Target, a PaaI family thioesterase from Actinomycetes: MVNPPPAVGEPLLRDRLGIEVLSATPDGVTARMPVHGNRQPAGLLAGGASCMLAESTASLAAHLHAAELGGTALGVELNATHHRPVRDGFVTAVTRALRRGCRVATYEVTITDDTGALVCTARVTCLVTGVSS

Starting nanobody, numbered sequentially along the chain: QVQLQESGGGLVQAGGSLRLSCAASGSGFIVNIMGWYRQAPGKEREFVAGITQSGKTKYADSVKGRFTISRDNDTVYLQMNSLKPEDTAVYYCAALVVNPRGSDWLNDYWGQGTQVTVSS

Predicted starting complex, target first:
Amino acid sequence: MVNPPPAVGEPLLRDRLGIEVLSATPDGVTARMPVHGNRQPAGLLAGGASCMLAESTASLAAHLHAAELGGTALGVELNATHHRPVRDGFVTAVTRALRRGCRVATYEVTITDDTGALVCTARVTCLVTGVSS
Amino acid sequence: QVQLQESGGGLVQAGGSLRLSCAASGSGFIVNIMGWYRQAPGKEREFVAGITQSGKTKYADSVKGRFTISRDNDTVYLQMNSLKPEDTAVYYCAALVVNPRGSDWLNDYWGQGTQVTVSS
């Protein structure tokens, strides 16, 4: 099998959250996500949605990294700290590689609101698998 | 949606050279890794060469030293030197594409292929 089949034929969670990728390389991803549709009961952006934004952008960068090695990537750890609430508008994630290894790739994610204020920081660890020698 | 168009195939004598090109066109997509695969009659499609956005290259062992992949934005080229009859195949351009929206974030796109025939 030269290429993997499509993973899923139904809407993915990133689509349901409205995540839009603005740029993507193995070294970094920039994406944005609306607050609308992603609120917790008090009307603020749900912390879990920020976590999914972080995981999704880091996973994308890691997949691009792994593809260069002929493999794939799986997220194995997410650590996130929520610094500031957001009620409206969008958040923007900037994901940057801390290390792009043959077995492990690590990323830092910074999420800001429309004013540039810090909303969330995260670190994501991904395993690199499927690499043949 | 992304479309890939190959050109440059043809008939050449053994020891000769050909240059393939492939342009990726479309809007709203991010083209990442581009590359070439080939398929001879009755055989499975096999990897030939790949190149990342940053210019990092990878080659199948069977073509190392004879083929050179290069890239200008979303157009990829394959310079094929010292061609052998066993290089005869349909050559397909491929691209790994990031979909900013939709169900699939990463997907492979393929060209229709261009025939390369190396005569003895």

All structures here are computed models of the complex, and every binding outcome is a prediction drawn from them, not a measurement.

## Trial 1: N32D and R101Y

Binder N32, in CDR1, rests against target L64, and R101, in CDR3, forms a salt bridge with target E20. Under N32D and R101Y, the interface is predicted to become weaker. The variant has no reliable placement on the target. Putting a charge beside leucine and removing an ion pair could both contribute. The starting sequence remains the working design.

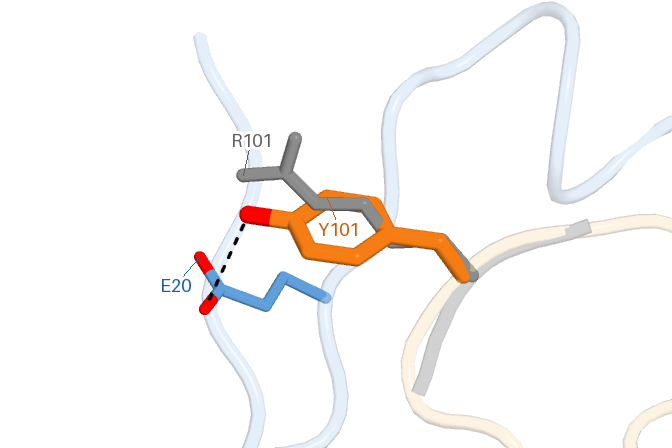
R101Y beside target E20, with the old side chain in gray, the new one in orange and the target in blue. The close-ups each come from a single predicted structure, whose polar contacts are dashed; some don't hold up in repeat predictions, and the text doesn't count them.

## Trial 2: L106F and D108E

Both edits fall in CDR3, where L106 packs against target L60 and H63, and D108 has no consistent partner. The variant should bind less tightly than the working design, according to the prediction. Its position is too uncertain to assign contacts. A rigid phenyl ring may fit poorly where leucine sits, though the longer acid could also matter.

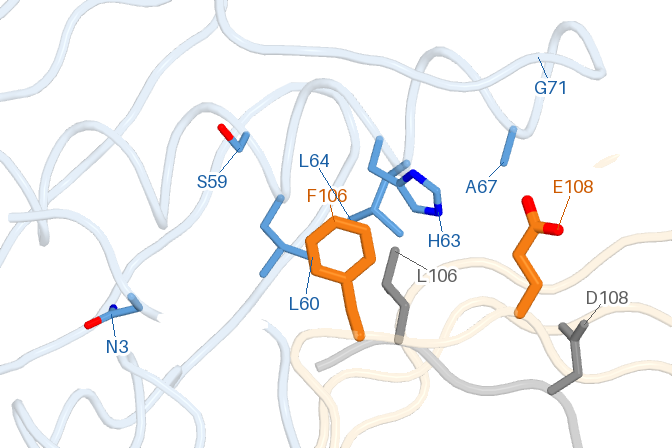
L106F and D108E, shown with target residues including N3, L60, H63 and L64.

## Trial 3: I30L and G102R

I30 in CDR1 touches target S23, while the backbone of G102 in CDR3 hydrogen-bonds to target R14 and D15. The thing to know about this pair is that it weakens the predicted interaction. No dependable pose emerges. Glycine allows close approaches and unusual backbone angles, which arginine may prevent.

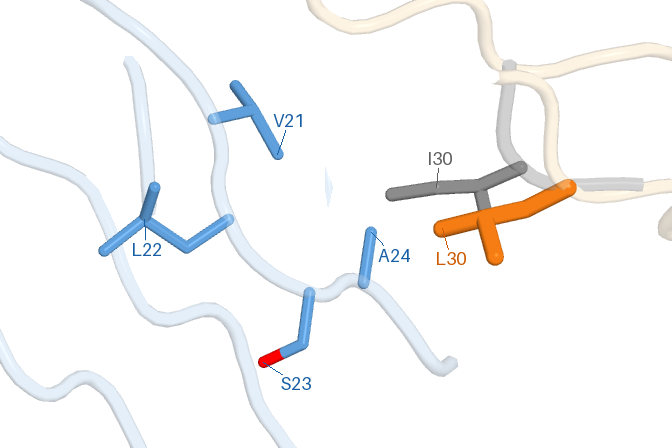
I30L next to the target strand from V21 to A24.

## Trial 4: I30L and R101H

I30L again reshapes the side chain facing target S23, and R101H replaces the salt-bridge partner of target E20. Under these edits, the interface is expected to weaken. The new contacts cannot be established. Histidine is shorter than arginine and mostly neutral, so it probably pairs less well with glutamate, but its effect is not separated from that of I30L.

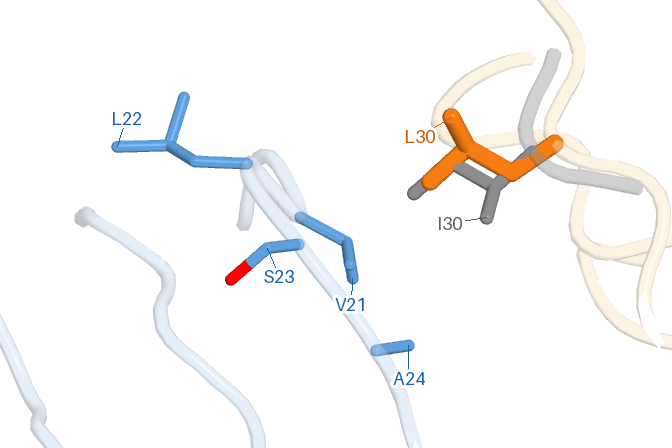
I30L with target V21, L22, S23 and A24.

## Trial 5: T52V and K56R

In CDR2, T52 lies against target E68, and K56 just grazes the same residue. This variant is predicted to bind less tightly than the working design. It settles into no trustworthy pose. Since K56R keeps the positive charge, one plausible cost is trading threonine's hydroxyl for a methyl group beside a carboxylate.

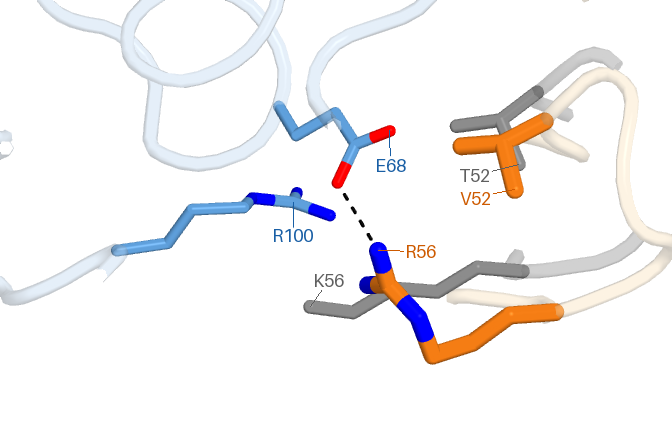
K56R and T52V with target E68 and R100.

## Trial 6: I33Y and G102Y

Tyrosine replaces both I33 in CDR1, which contacts target A67 and E68, and G102, whose backbone bonds to target R14 and D15. The modelled effect is a weaker interaction. The binder cannot be placed with confidence, so crowding by either large ring is only an inference.

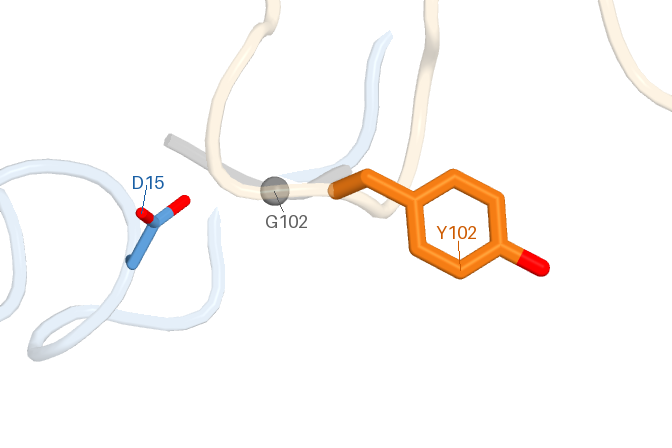
G102Y near target D15.

## Trial 7: T52N and W105N

Binder T52 touches target E68, and W105 in CDR3 spreads across target R14, S56 and L60. Under T52N and W105N, the predicted interface becomes neither clearly stronger nor weaker, and the edits are not kept.

Binder N52 hydrogen-bonds to target E68, while N105 both touches and hydrogen-bonds to target R14. Tryptophan's other contacts disappear, and binder L106 loses target L60. The new polar bonds may roughly repay the lost packing.

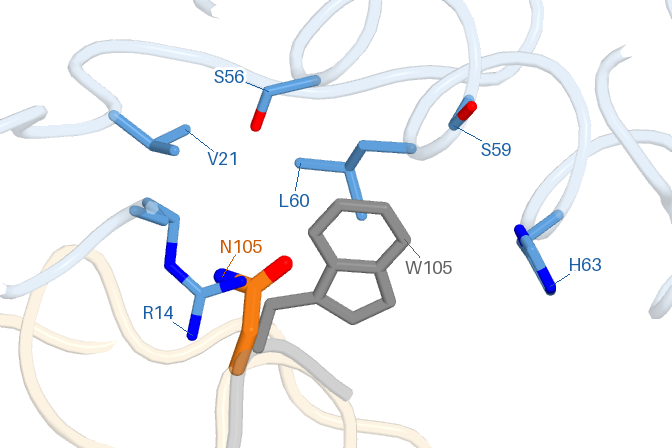
W105N among target residues including R14, S56 and L60.

## Trial 8: N99G and S103N

In CDR3, N99 has no lasting target contact, and the S103 backbone hydrogen-bonds to target D15. The variant is expected to bind about as well as the working design, which stays unchanged.

Binder G99 only brushes target V21, and N103 lightly meets target L12 and D15 without the earlier bond. Elsewhere, binder L96 gains contact with target L64, and binder D108 with target V2. These gains may offset the missing bond.

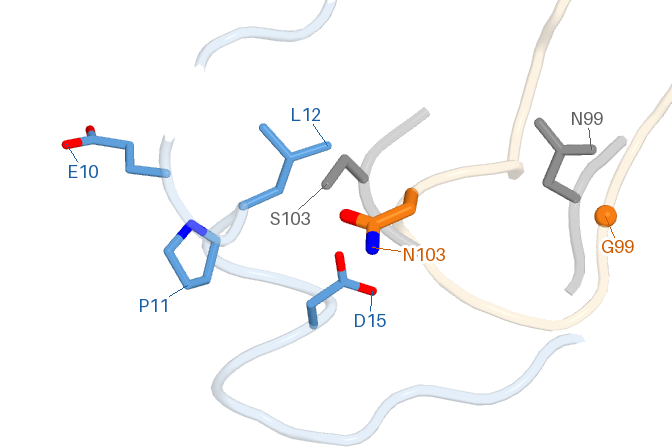
S103N and N99G with target E10, P11, L12 and D15.

## Trial 9: V98I and L106F

Two CDR3 side chains facing a target helix grow larger: V98, which meets target L60 and L64, and L106, which meets target L60 and H63. Together the edits weaken the computed interaction. No convincing bound arrangement appears. Both variants carrying L106F fare worse, suggesting that the ring suits this surface poorly, although neither tests it alone.

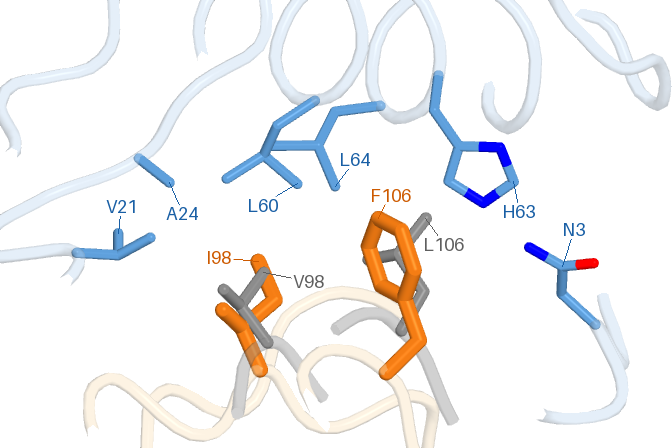
L106F and V98I with target residues including V21, L60, H63 and L64.

## Trial 10: V98Y and R101N

Binder V98 sits on target L60 and L64, and binder R101 pairs with target E20. Under V98Y and R101N, predicted interface strength stays about the same, so the working design stands.

The binder shifts: its Y98 packs against target L60, and its N101 skims target R14, I19 and V21. Binder I30 gains target A24 and L64, and binder N32 hydrogen-bonds to the backbone of that leucine. Meanwhile, binder I33, G102 and W105 lose their links to target A67, D15 and R14, respectively. The salt bridge seems dispensable when a rearrangement supplies other contacts.

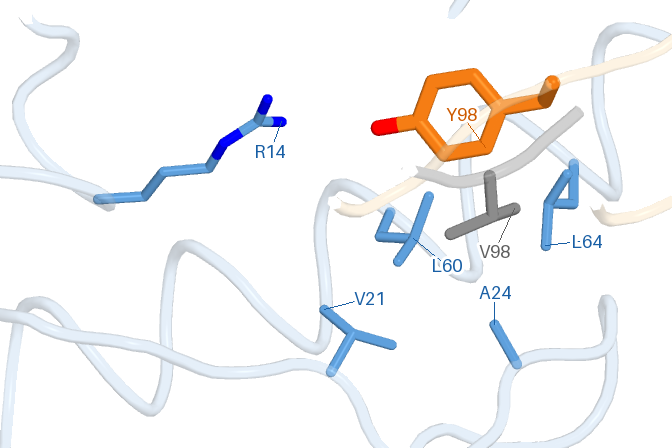
V98Y with target R14, V21, A24, L60 and L64.

## Trial 11: V31T and S103N

V31 in CDR1 makes no regular contact with the target, and binder S103 bonds through its backbone to target D15. The variant is predicted to bind more tightly, and it becomes the working design.

Binder T31 also lacks a steady partner. N103 now packs against target P6 and L12, hydrogen-bonds to the L12 backbone, and uses its own backbone to bond to target R14. The longer amide side chain plausibly helps by reaching this target loop. However, S103N brings no gain alongside N99G, so the credit stays with the pair.

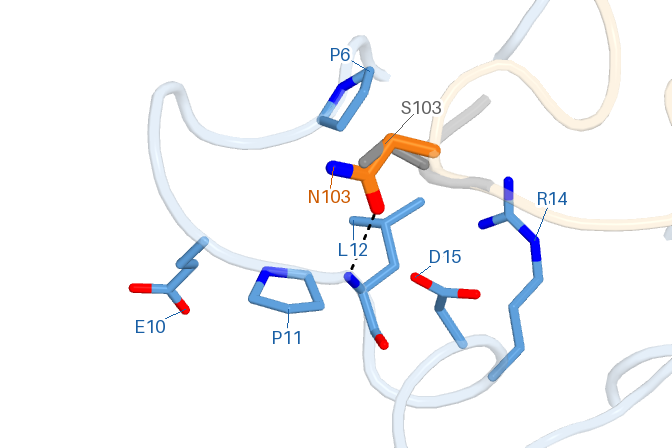
S103N with target residues including P6, L12, R14 and D15.

## Trial 12: N32L and L106S

N32L makes the binder residue on target L64 hydrophobic, while L106S makes the one on target L60 and H63 small and polar. The thing to know about these edits is that they greatly weaken the predicted interaction. There is no reliable pose to inspect. Serine probably leaves the helix surface poorly covered, and losing the amide at binder position 32 may add to the cost.

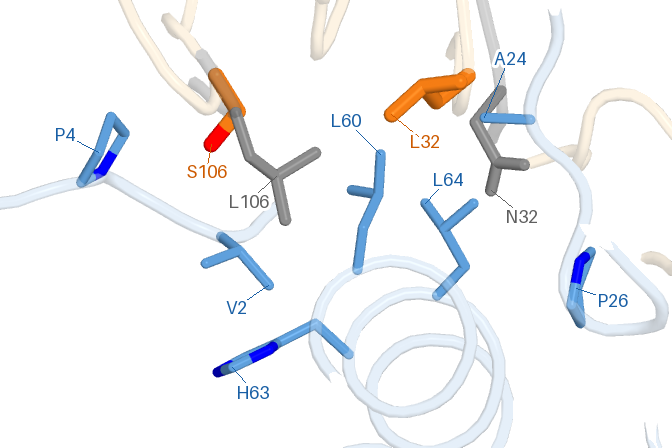
N32L and L106S with target residues including L60, H63 and L64.

## Trial 13: I30F and G102A

Binder I30 contacts target S23, and in the current working design G102 only grazes target R14 and D15. The variant is expected to bind far less tightly. Its placement is unresolved. Even alanine may disturb a turn that needs glycine, but an oversized ring at binder position 30 is also a possible cause.

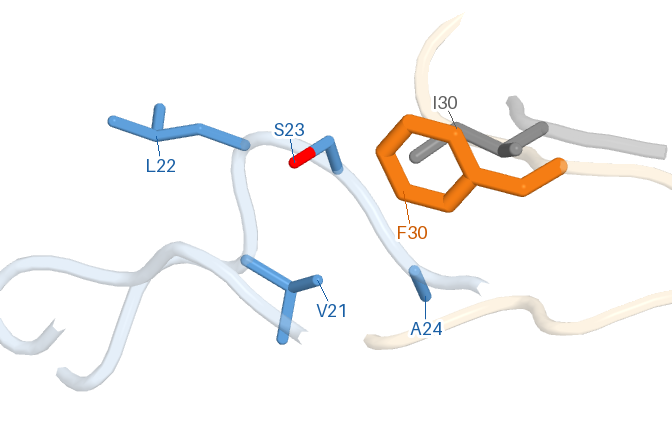
I30F beside target V21, L22, S23 and A24.

## Trial 14: P100K and D104N

In CDR3, P100 packs against target V21 and shares a backbone-to-backbone hydrogen bond with it, while D104 has a glancing contact with target R14. Under P100K and D104N, the interface is predicted to become much stronger. Both edits join V31T and S103N in the working design.

Binder K100 keeps both interactions with target V21, and N104 has no persistent target contact. In CDR2, Q53 gains a hydrogen bond to the backbone of target A24. These contacts do not readily explain so large a gain. Removing proline's constraint may relax the loop, and the more positive charge may suit a site containing target D15 and E20.

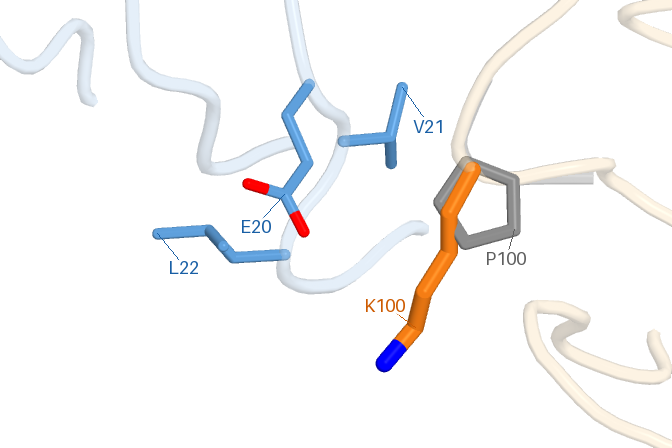
P100K alongside target E20, V21 and L22.

## Trial 15: I33E and G102L

Binder I33 rests on target A67 and E68, and G102 lightly touches target R14 and D15. By prediction, this variant should bind far less tightly than the working design. It yields no credible pose of its own. The new glutamate may repel target E68, and leucine may crowd the CDR3 turn.

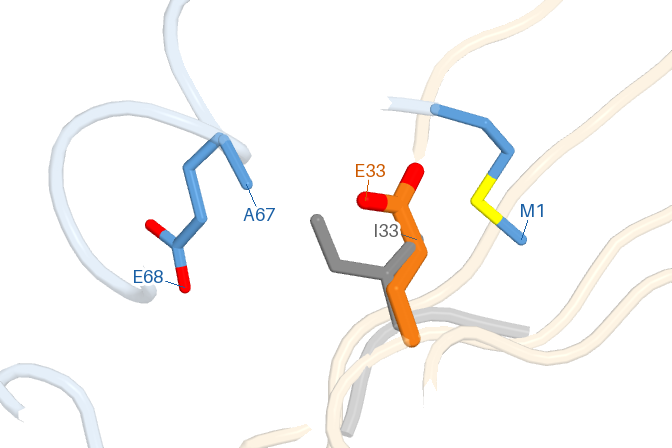
I33E, with the variant laid onto the earlier design's pose, near target M1, A67 and E68.

## Trial 16: I30T and D108E

Binder I30 touches target S23, and D108 now lies against target M1. The main point about this pair is that it sharply weakens the modelled interaction, and neither edit is kept.

Binder T30 holds no stable contact, and Q53 loses its bond to target A24. Binder E108 reaches target M1, V2 and P4 and hydrogen-bonds to the backbone of target N3. Extra contacts with a possibly mobile chain end seem a poor exchange for the hold on the target strand.

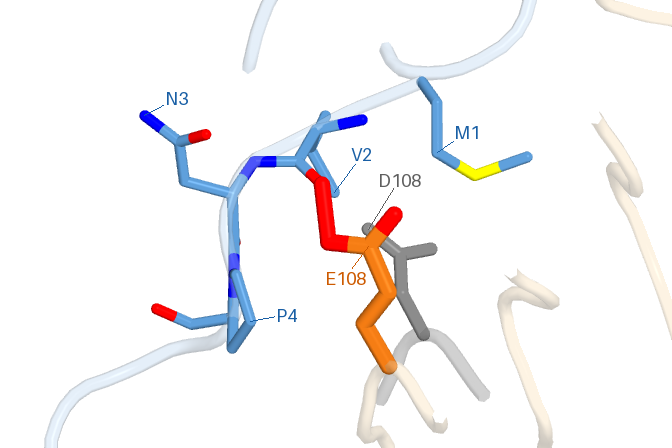
D108E with target M1, V2, N3 and P4.

## The resulting design

The best design carries V31T, P100K, S103N and D104N. It is predicted to bind far better than the start, with moderate confidence in the modelled interface.

Final sequence: QVQLQESGGGLVQAGGSLRLSCAASGSGFITNIMGWYRQAPGKEREFVAGITQSGKTKYADSVKGRFTISRDNDTVYLQMNSLKPEDTAVYYCAALVVNKRGNNWLNDYWGQGTQVTVSS

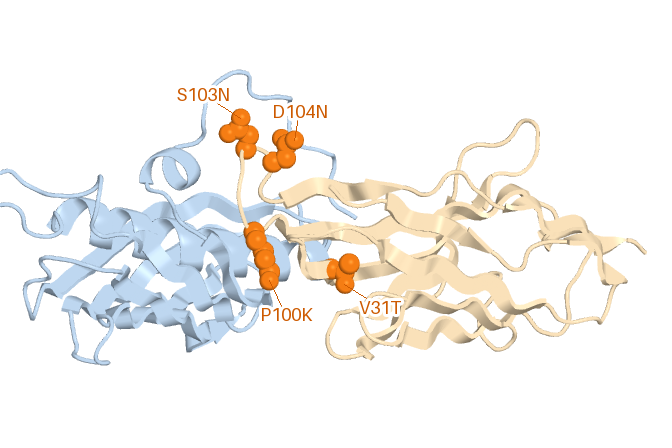
The whole final complex, with the target in pale blue, the binder in pale orange and side chains that differ from the start as orange spheres.

## What this target wants from a binder

The predictions favor an interface led by CDR3, though every edit is paired and single-position preferences remain inferences. Aliphatic side chains at binder V98, L106 and I33 cover the target helix from L60 to E68, supported by small polar N32 and T52. Along the target strand from E20 to A24, binder I30 supplies packing, R101 a salt bridge, and K100 and Q53 hydrogen bonds to the backbone. Binder N103 bonds to the backbone of target L12, and W105 covers target R14 and S56. The favored pairs are T31 with N103, and K100 with a neutral N104.

The predictions argue against replacing binder G102, I30, I33 or L106, since every variant that does so fares worse, though the G102 edits always accompany a change at I30 or I33. Variants with D108E or a replaced N32 also lose ground. Binder W105 and R101 appear replaceable when other contacts compensate, but without a predicted gain.